# Editing a minibinder against a Mucorales cyclin

The starting design is a 63-residue minibinder that rests several strands, a helix and nearby loops against a cyclin from Mucorales fungi.

Target sequence, possibly a single domain: MPYDLAHHPVKDTITLLTGLMDKITVTNDRLLGNAGPRSRFHARAIPSIDIESYLLRILKYCPCPNACFLSVLVYFDRMAQNDTQLRLDSYNIHRLVLCGVMLACKFFCDLFYTNARYAKVGGLTVQELNLLELDFLRMNGFVLNVRVEELQKYGDQLLRHHLRHVHTPFHRLPTPPPDEKDTTITTTNTTTT

Starting binder: MDIVVVEVYPKNVKEKGKDYIKAPIKFRNRKTGKESYFKPKFKNKEDMDEYLKLIFERFGEEE

Binder F38, on strand 5, sits among the cyclin's L103, K106, F107, E133 and L137. Binder I3, F27 and F59 gather around target F142, while the binder's helix lays Y51, L54 and I55 along the target helix bearing N130, L131, E133 and L134. Binder Y20 and K41 cover target F112.

All structures and binding effects here are computed, not measured. Each mutant is compared with the template, the best design so far, and edits always refer to binder residues.

## K41W/F42L

Q: What happens when two neighboring loop residues become tryptophan and leucine?

A: The mutant ranks worse. K41 pairs with target D110 and leans on target F112, which F42 only grazes. Tryptophan cannot keep the salt bridge, but without a reliable pose neither edit can be blamed.

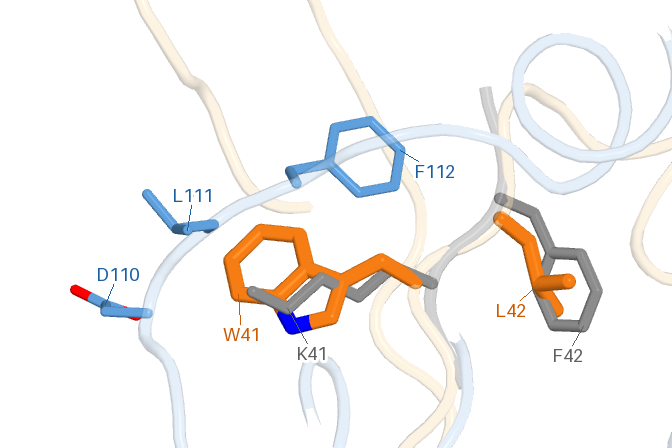
K41W/F42L laid onto the earlier pose near target D110, L111 and F112, with old side chains gray, new ones orange and target residues blue. Only one of the repeated predictions is pictured each time, with dashes for its possible hydrogen bonds; the discussion ignores those that don't recur across predictions.

## F42I/F59N

Q: How do isoleucine and asparagine fare in place of two loop phenylalanines?

A: They bring a predicted loss. F59 lies against target R138 and F142, and a small polar amide may cover that patch poorly. The mutant's placement is uncertain, and F42I could also contribute.

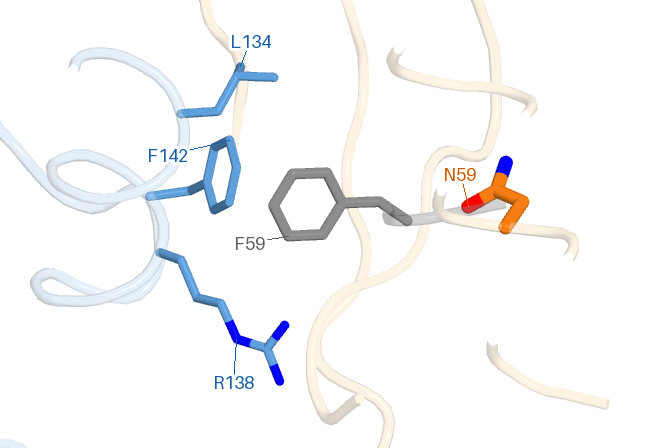
F59N overlaid on the earlier pose beside target L134, R138 and F142.

## K41P

Q: What does proline alone do at loop position 41?

A: The ranking is about unchanged, so the template stays. Proline gives up the salt bridge to target D110 but still touches F112, suggesting that the charge pair is dispensable here.

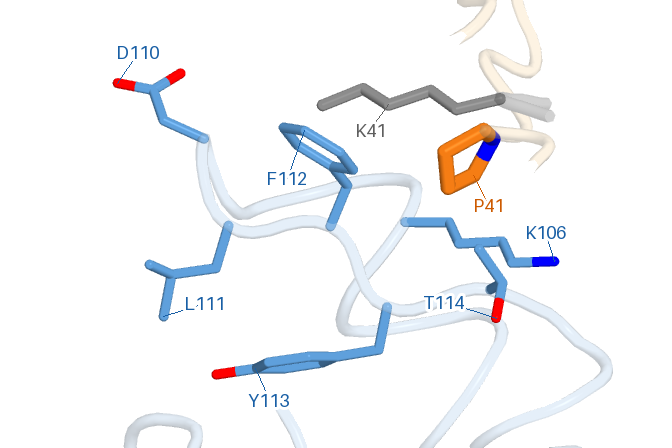
K41P with the target stretch from D110 to T114.

## F27Y/K41R/I55V/R58P

Q: What if edits in strand 4, a loop and the helix arrive together?

A: The calculation disfavors the set, and no dependable pose emerges. Proline removes the charge that pairs R58 with target D135 and may distort the helix, though its effect cannot be separated from the others.

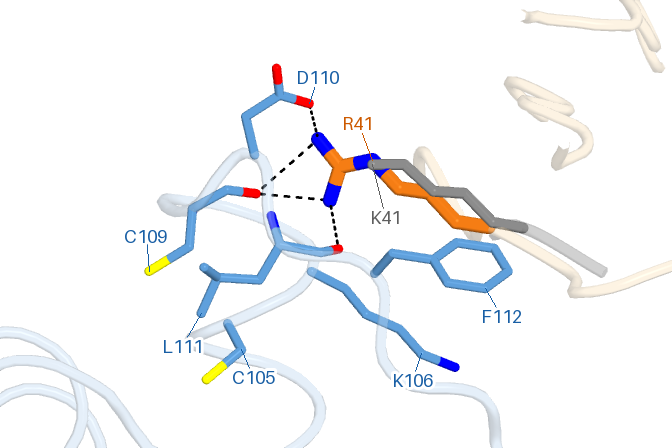
K41R near target K106, D110 and F112.

## S36N/F38Y

Q: How does strand 5 respond to an amide and an aromatic hydroxyl?

A: Predicted affinity is higher, and this mutant becomes the template. Y38 keeps the ring's packing and adds hydrogen bonds to target K106 and E133. N36 loses serine's bond to the backbone of target F142 and only brushes that loop. Tyrosine plausibly suits a greasy site with charged neighbors, but neither edit is tested alone.

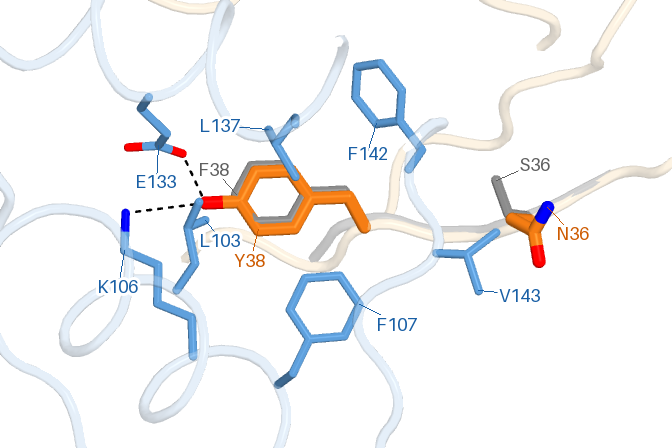
S36N/F38Y among target L103, K106, F107, E133, L137 and F142.

## I55V

Q: What comes of trimming one carbon from a side chain on the helix?

A: A large predicted gain, and V55 is carried forward. Both isoleucine and valine rest on target L134, while binder K41 loses a hydrogen bond to the backbone of target D110. A smaller residue might let the helices settle together, but the contacts do not explain so large an effect.

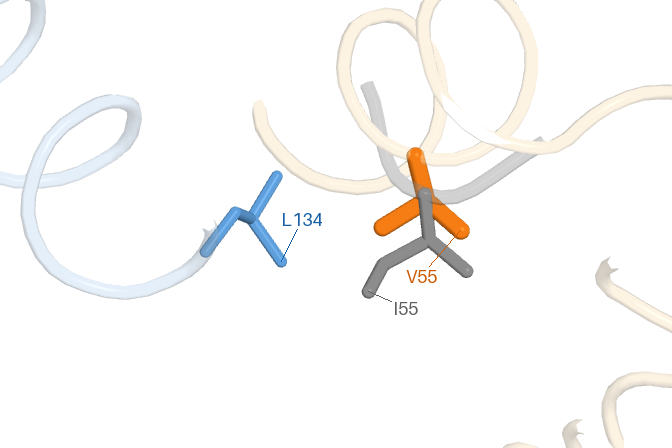
I55V beside target L134.

## P40T/K41P

Q: What if the loop's proline moves along by one, leaving threonine behind?

A: This ranks worse. Unlike P40, T40 engages target K106 with a hydrogen bond. P41 meets target F112 and T114 but forfeits the salt bridge. Meanwhile Y38 leaves target F107 and L54 leaves target N130, so the new loop may cost packing elsewhere.

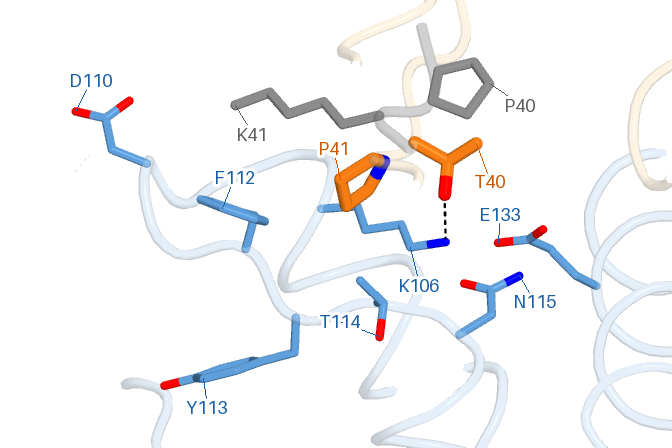
P40T/K41P near target K106, D110, F112 and T114.

## K43M/E50G/L54I/F59L

Q: How does the design take edits to the helix and the loops on either side?

A: It is expected to be a far weaker binder, with no trustworthy pose. Glycine cannot make E50's hydrogen bond to target Q127 and may loosen the helix. The edits also alter L54, which meets target N130 and L131, and remove F59's ring, so several causes are possible.

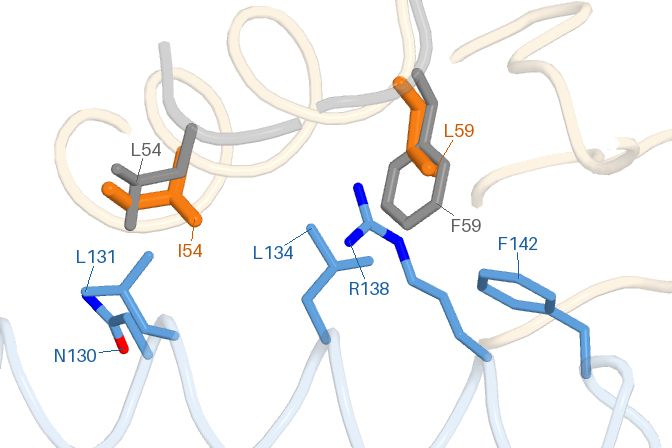
L54I/F59L with target N130, L131, L134, R138 and F142.

## Y20W/F27M/Y38P/F59I

Q: What follows from replacing four aromatic residues, three of them on strands?

A: A large predicted loss. The new contacts are uncertain, but proline removes the Y38 ring and its hydrogen bond to target E133, and lacks the backbone NH used in strand pairing. It is a likely culprit, although F27 and F59, both partners of target F142, change too.

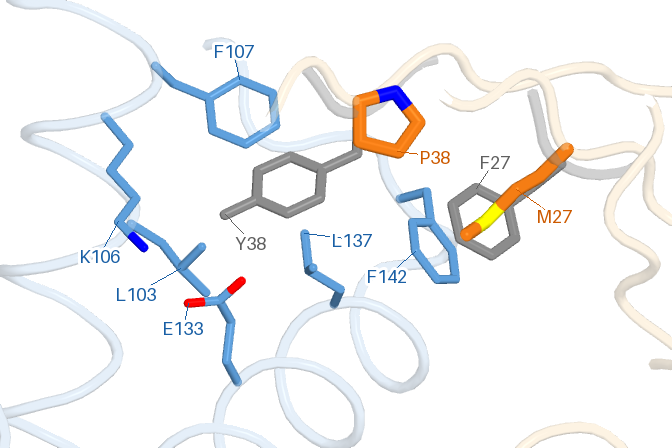
F27M/Y38P superimposed on the earlier pose near target L103, F107, E133, L137 and F142.

## E15Y/P40T

Q: How does threonine 40 fare alongside a tyrosine on strand 2?

A: Predicted affinity is lower. Two previously idle positions now make contact, Y15 with target L111 and T40 with target K106. However, Y20 moves from target F112 to T114, and Y38 again leaves target F107. Both P40T mutants thus hint that added contacts can displace more useful ones.

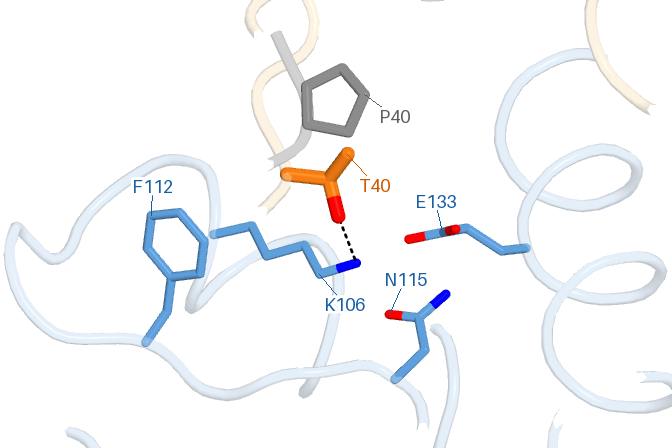
P40T with target K106, F112, N115 and E133.

## F27L/K43F/Y51F/R58F

Q: What does a more hydrophobic binding face do?

A: It ranks far worse. L27 still meets target F142, and F43 and F58 add packing. Yet F51 loses the hydrogen bond to target E133, and F58 puts a nonpolar ring against target D135 where arginine made a salt bridge. Covering these acids without polar partners may be costly.

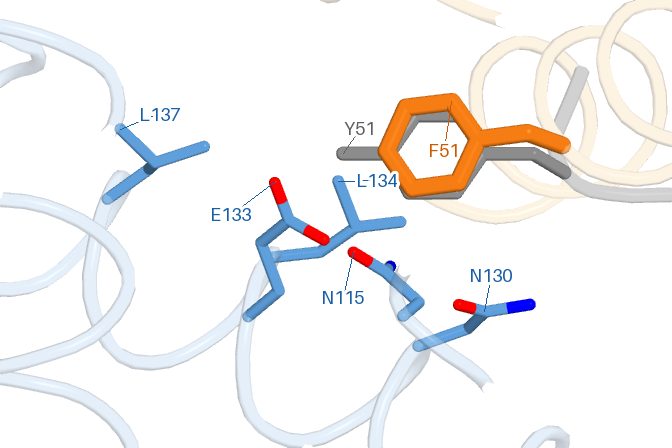
Y51F beside target N130, E133 and L134.

## F42L/R58E

Q: What if a charge reversal on the helix accompanies a loop leucine?

A: The calculation strongly disfavors the pair and cannot place the binder reliably. R58 sits near the target's positive R40 and R138 but pairs with its negative D135. Glutamate may simply exchange one repulsion for another, and F42L's share is unknown.

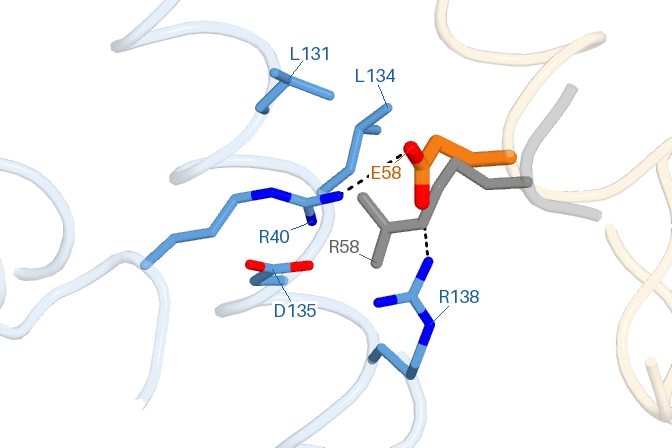
R58E among target R40, D135 and R138.

## F27A/K41P/Y51F/R58N

Q: How do smaller side chains fare at four interface positions?

A: Predicted affinity is far lower. The pose is unresolved, but alanine offers target F142 little surface, F51 cannot hydrogen-bond to target E133, and P41 and N58 cannot form salt bridges. These costs may accumulate.

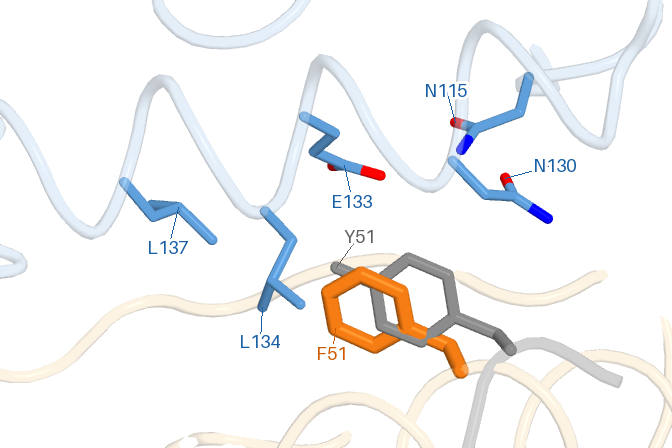
Y51F with target N115, N130, E133, L134 and L137.

## F27V/K43E/R58Q/G60P

Q: What about valine on strand 4, glutamine on the helix, and glutamate and proline in loops?

A: The mutant ranks better, and all four edits enter the template. V27 keeps contact with target F142, and E43 settles against target F112 and T114, which lysine only skimmed. Q58 surrenders the salt bridge to target D135 but hydrogen-bonds to R138, plausibly relieving repulsion. P60, like glycine, makes no lasting contact. Elsewhere, I3 gains target G141 and Y38 gains target F142. No single edit can claim the credit.

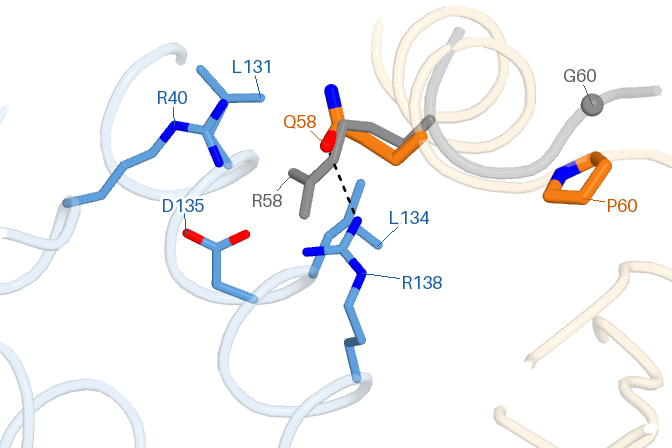
R58Q/G60P near target R40, D135 and R138.

## M48I/F56Y

Q: What happens when the helix takes isoleucine at 48 and tyrosine at 56?

A: The predicted loss is large. Neither position steadily touches the cyclin before or after, yet Y20 loses target F112 and F59 loses target L134. The effect may be indirect, through the binder's own fold.

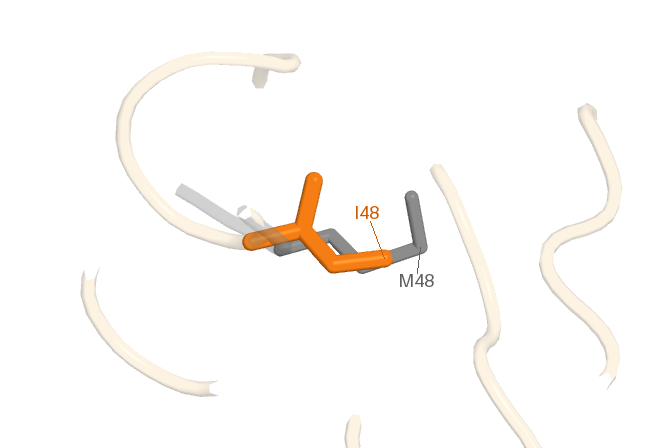
M48I, with no target residue close enough to draw.

## V27I/Y51W

Q: How do larger side chains fare on strand 4 and the helix?

A: A weaker binder is expected. I27 retains target F142, and W51 keeps tyrosine's partners, including the hydrogen bond to target E133. But Y38 loses its bond to target K106, and target L134 touches binder Q58 instead of F59. The extra bulk may nudge these neighbors aside.

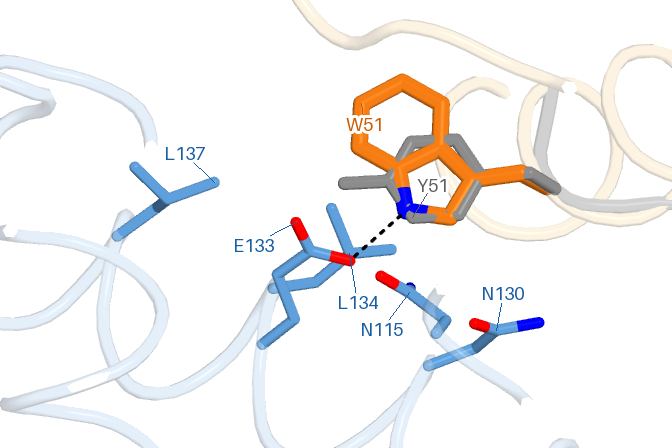
Y51W beside target N130, E133 and L134.

## Q58E/F59V

Q: What if the helix ends in glutamate followed by valine?

A: This ranks far worse. E58 gains a salt bridge to target R40 but lies near the like-charged D135. V59 keeps target R138 while losing L134 and F142. Repulsion, lost packing or both may outweigh the new charge pair.

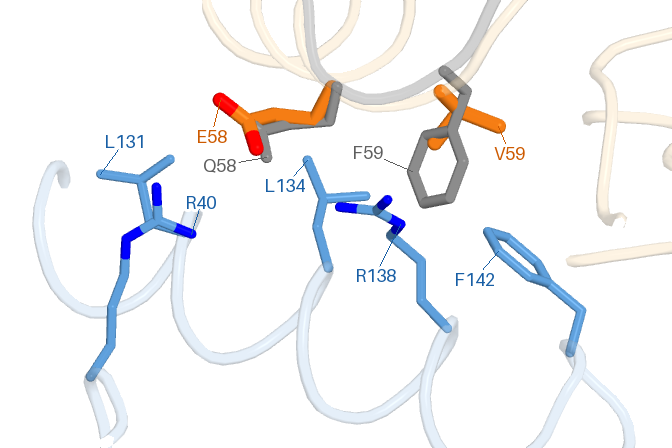
Q58E/F59V with target R40, L134, R138 and F142.

## N36S/Y38F

Q: What does restoring the original strand 5 residues do now?

A: The ranking is about level, and the template is kept. The pose shifts: S36 regains its bond to the backbone of target F142, while F38 lacks tyrosine's hydrogen bonds and lies against target L134, L137 and F142. The earlier advantage of S36N/F38Y therefore seems to depend on the surrounding sequence.

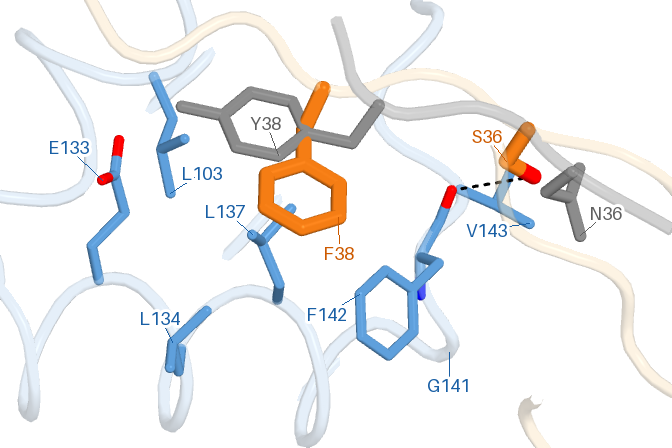
N36S/Y38F near target E133, L134, L137 and F142.

## The resulting design and what this cyclin wants

The best design carries F27V/S36N/F38Y/K43E/I55V/R58Q/G60P. It ranks far better than the start, and its interface is predicted with confidence.

Final sequence: MDIVVVEVYPKNVKEKGKDYIKAPIKVRNRKTGKENYYKPKFENKEDMDEYLKLVFEQFPEEE

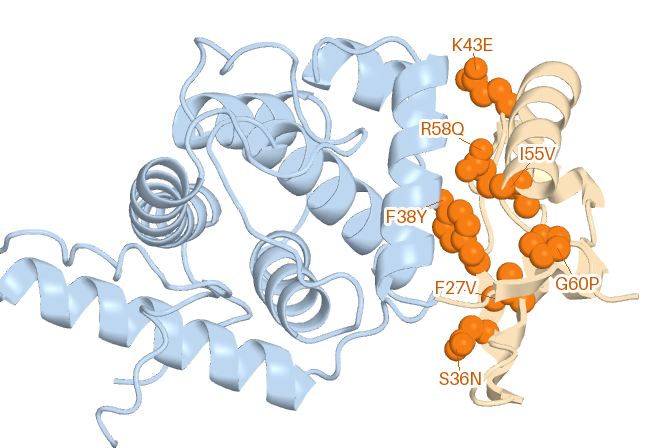
The final complex, with the target pale blue, the binder pale orange and side chains that differ from the start as orange spheres.

The predictions favor an aromatic ring at binder position 38, near target L137. Tyrosine there also bonds to target K106 and E133, though phenylalanine paired with S36 does about as well in the final background. Along the binder helix, they favor Y51 for target E133, leucine at 54 and a compact valine at 55 against target L134, the only gain traced to a single edit.

Around target F142, the preferred design uses nonpolar I3, V27 and F59, and every mutant replacing F59 ranks lower, always with other edits present. Neutral, polar Q58 appears to suit the mixed charges of target R40, D135 and R138. Binder Y20, K41 and E43 cover target F112, where packing seems to matter more than a salt bridge to D110.

The calculations disfavor combinations that put proline in strand 5, proline or glycine in the helix, threonine at 40, glutamate at 58, or phenylalanine or tryptophan at 51. They also favor retaining M48 and F56, even though neither steadily touches the target.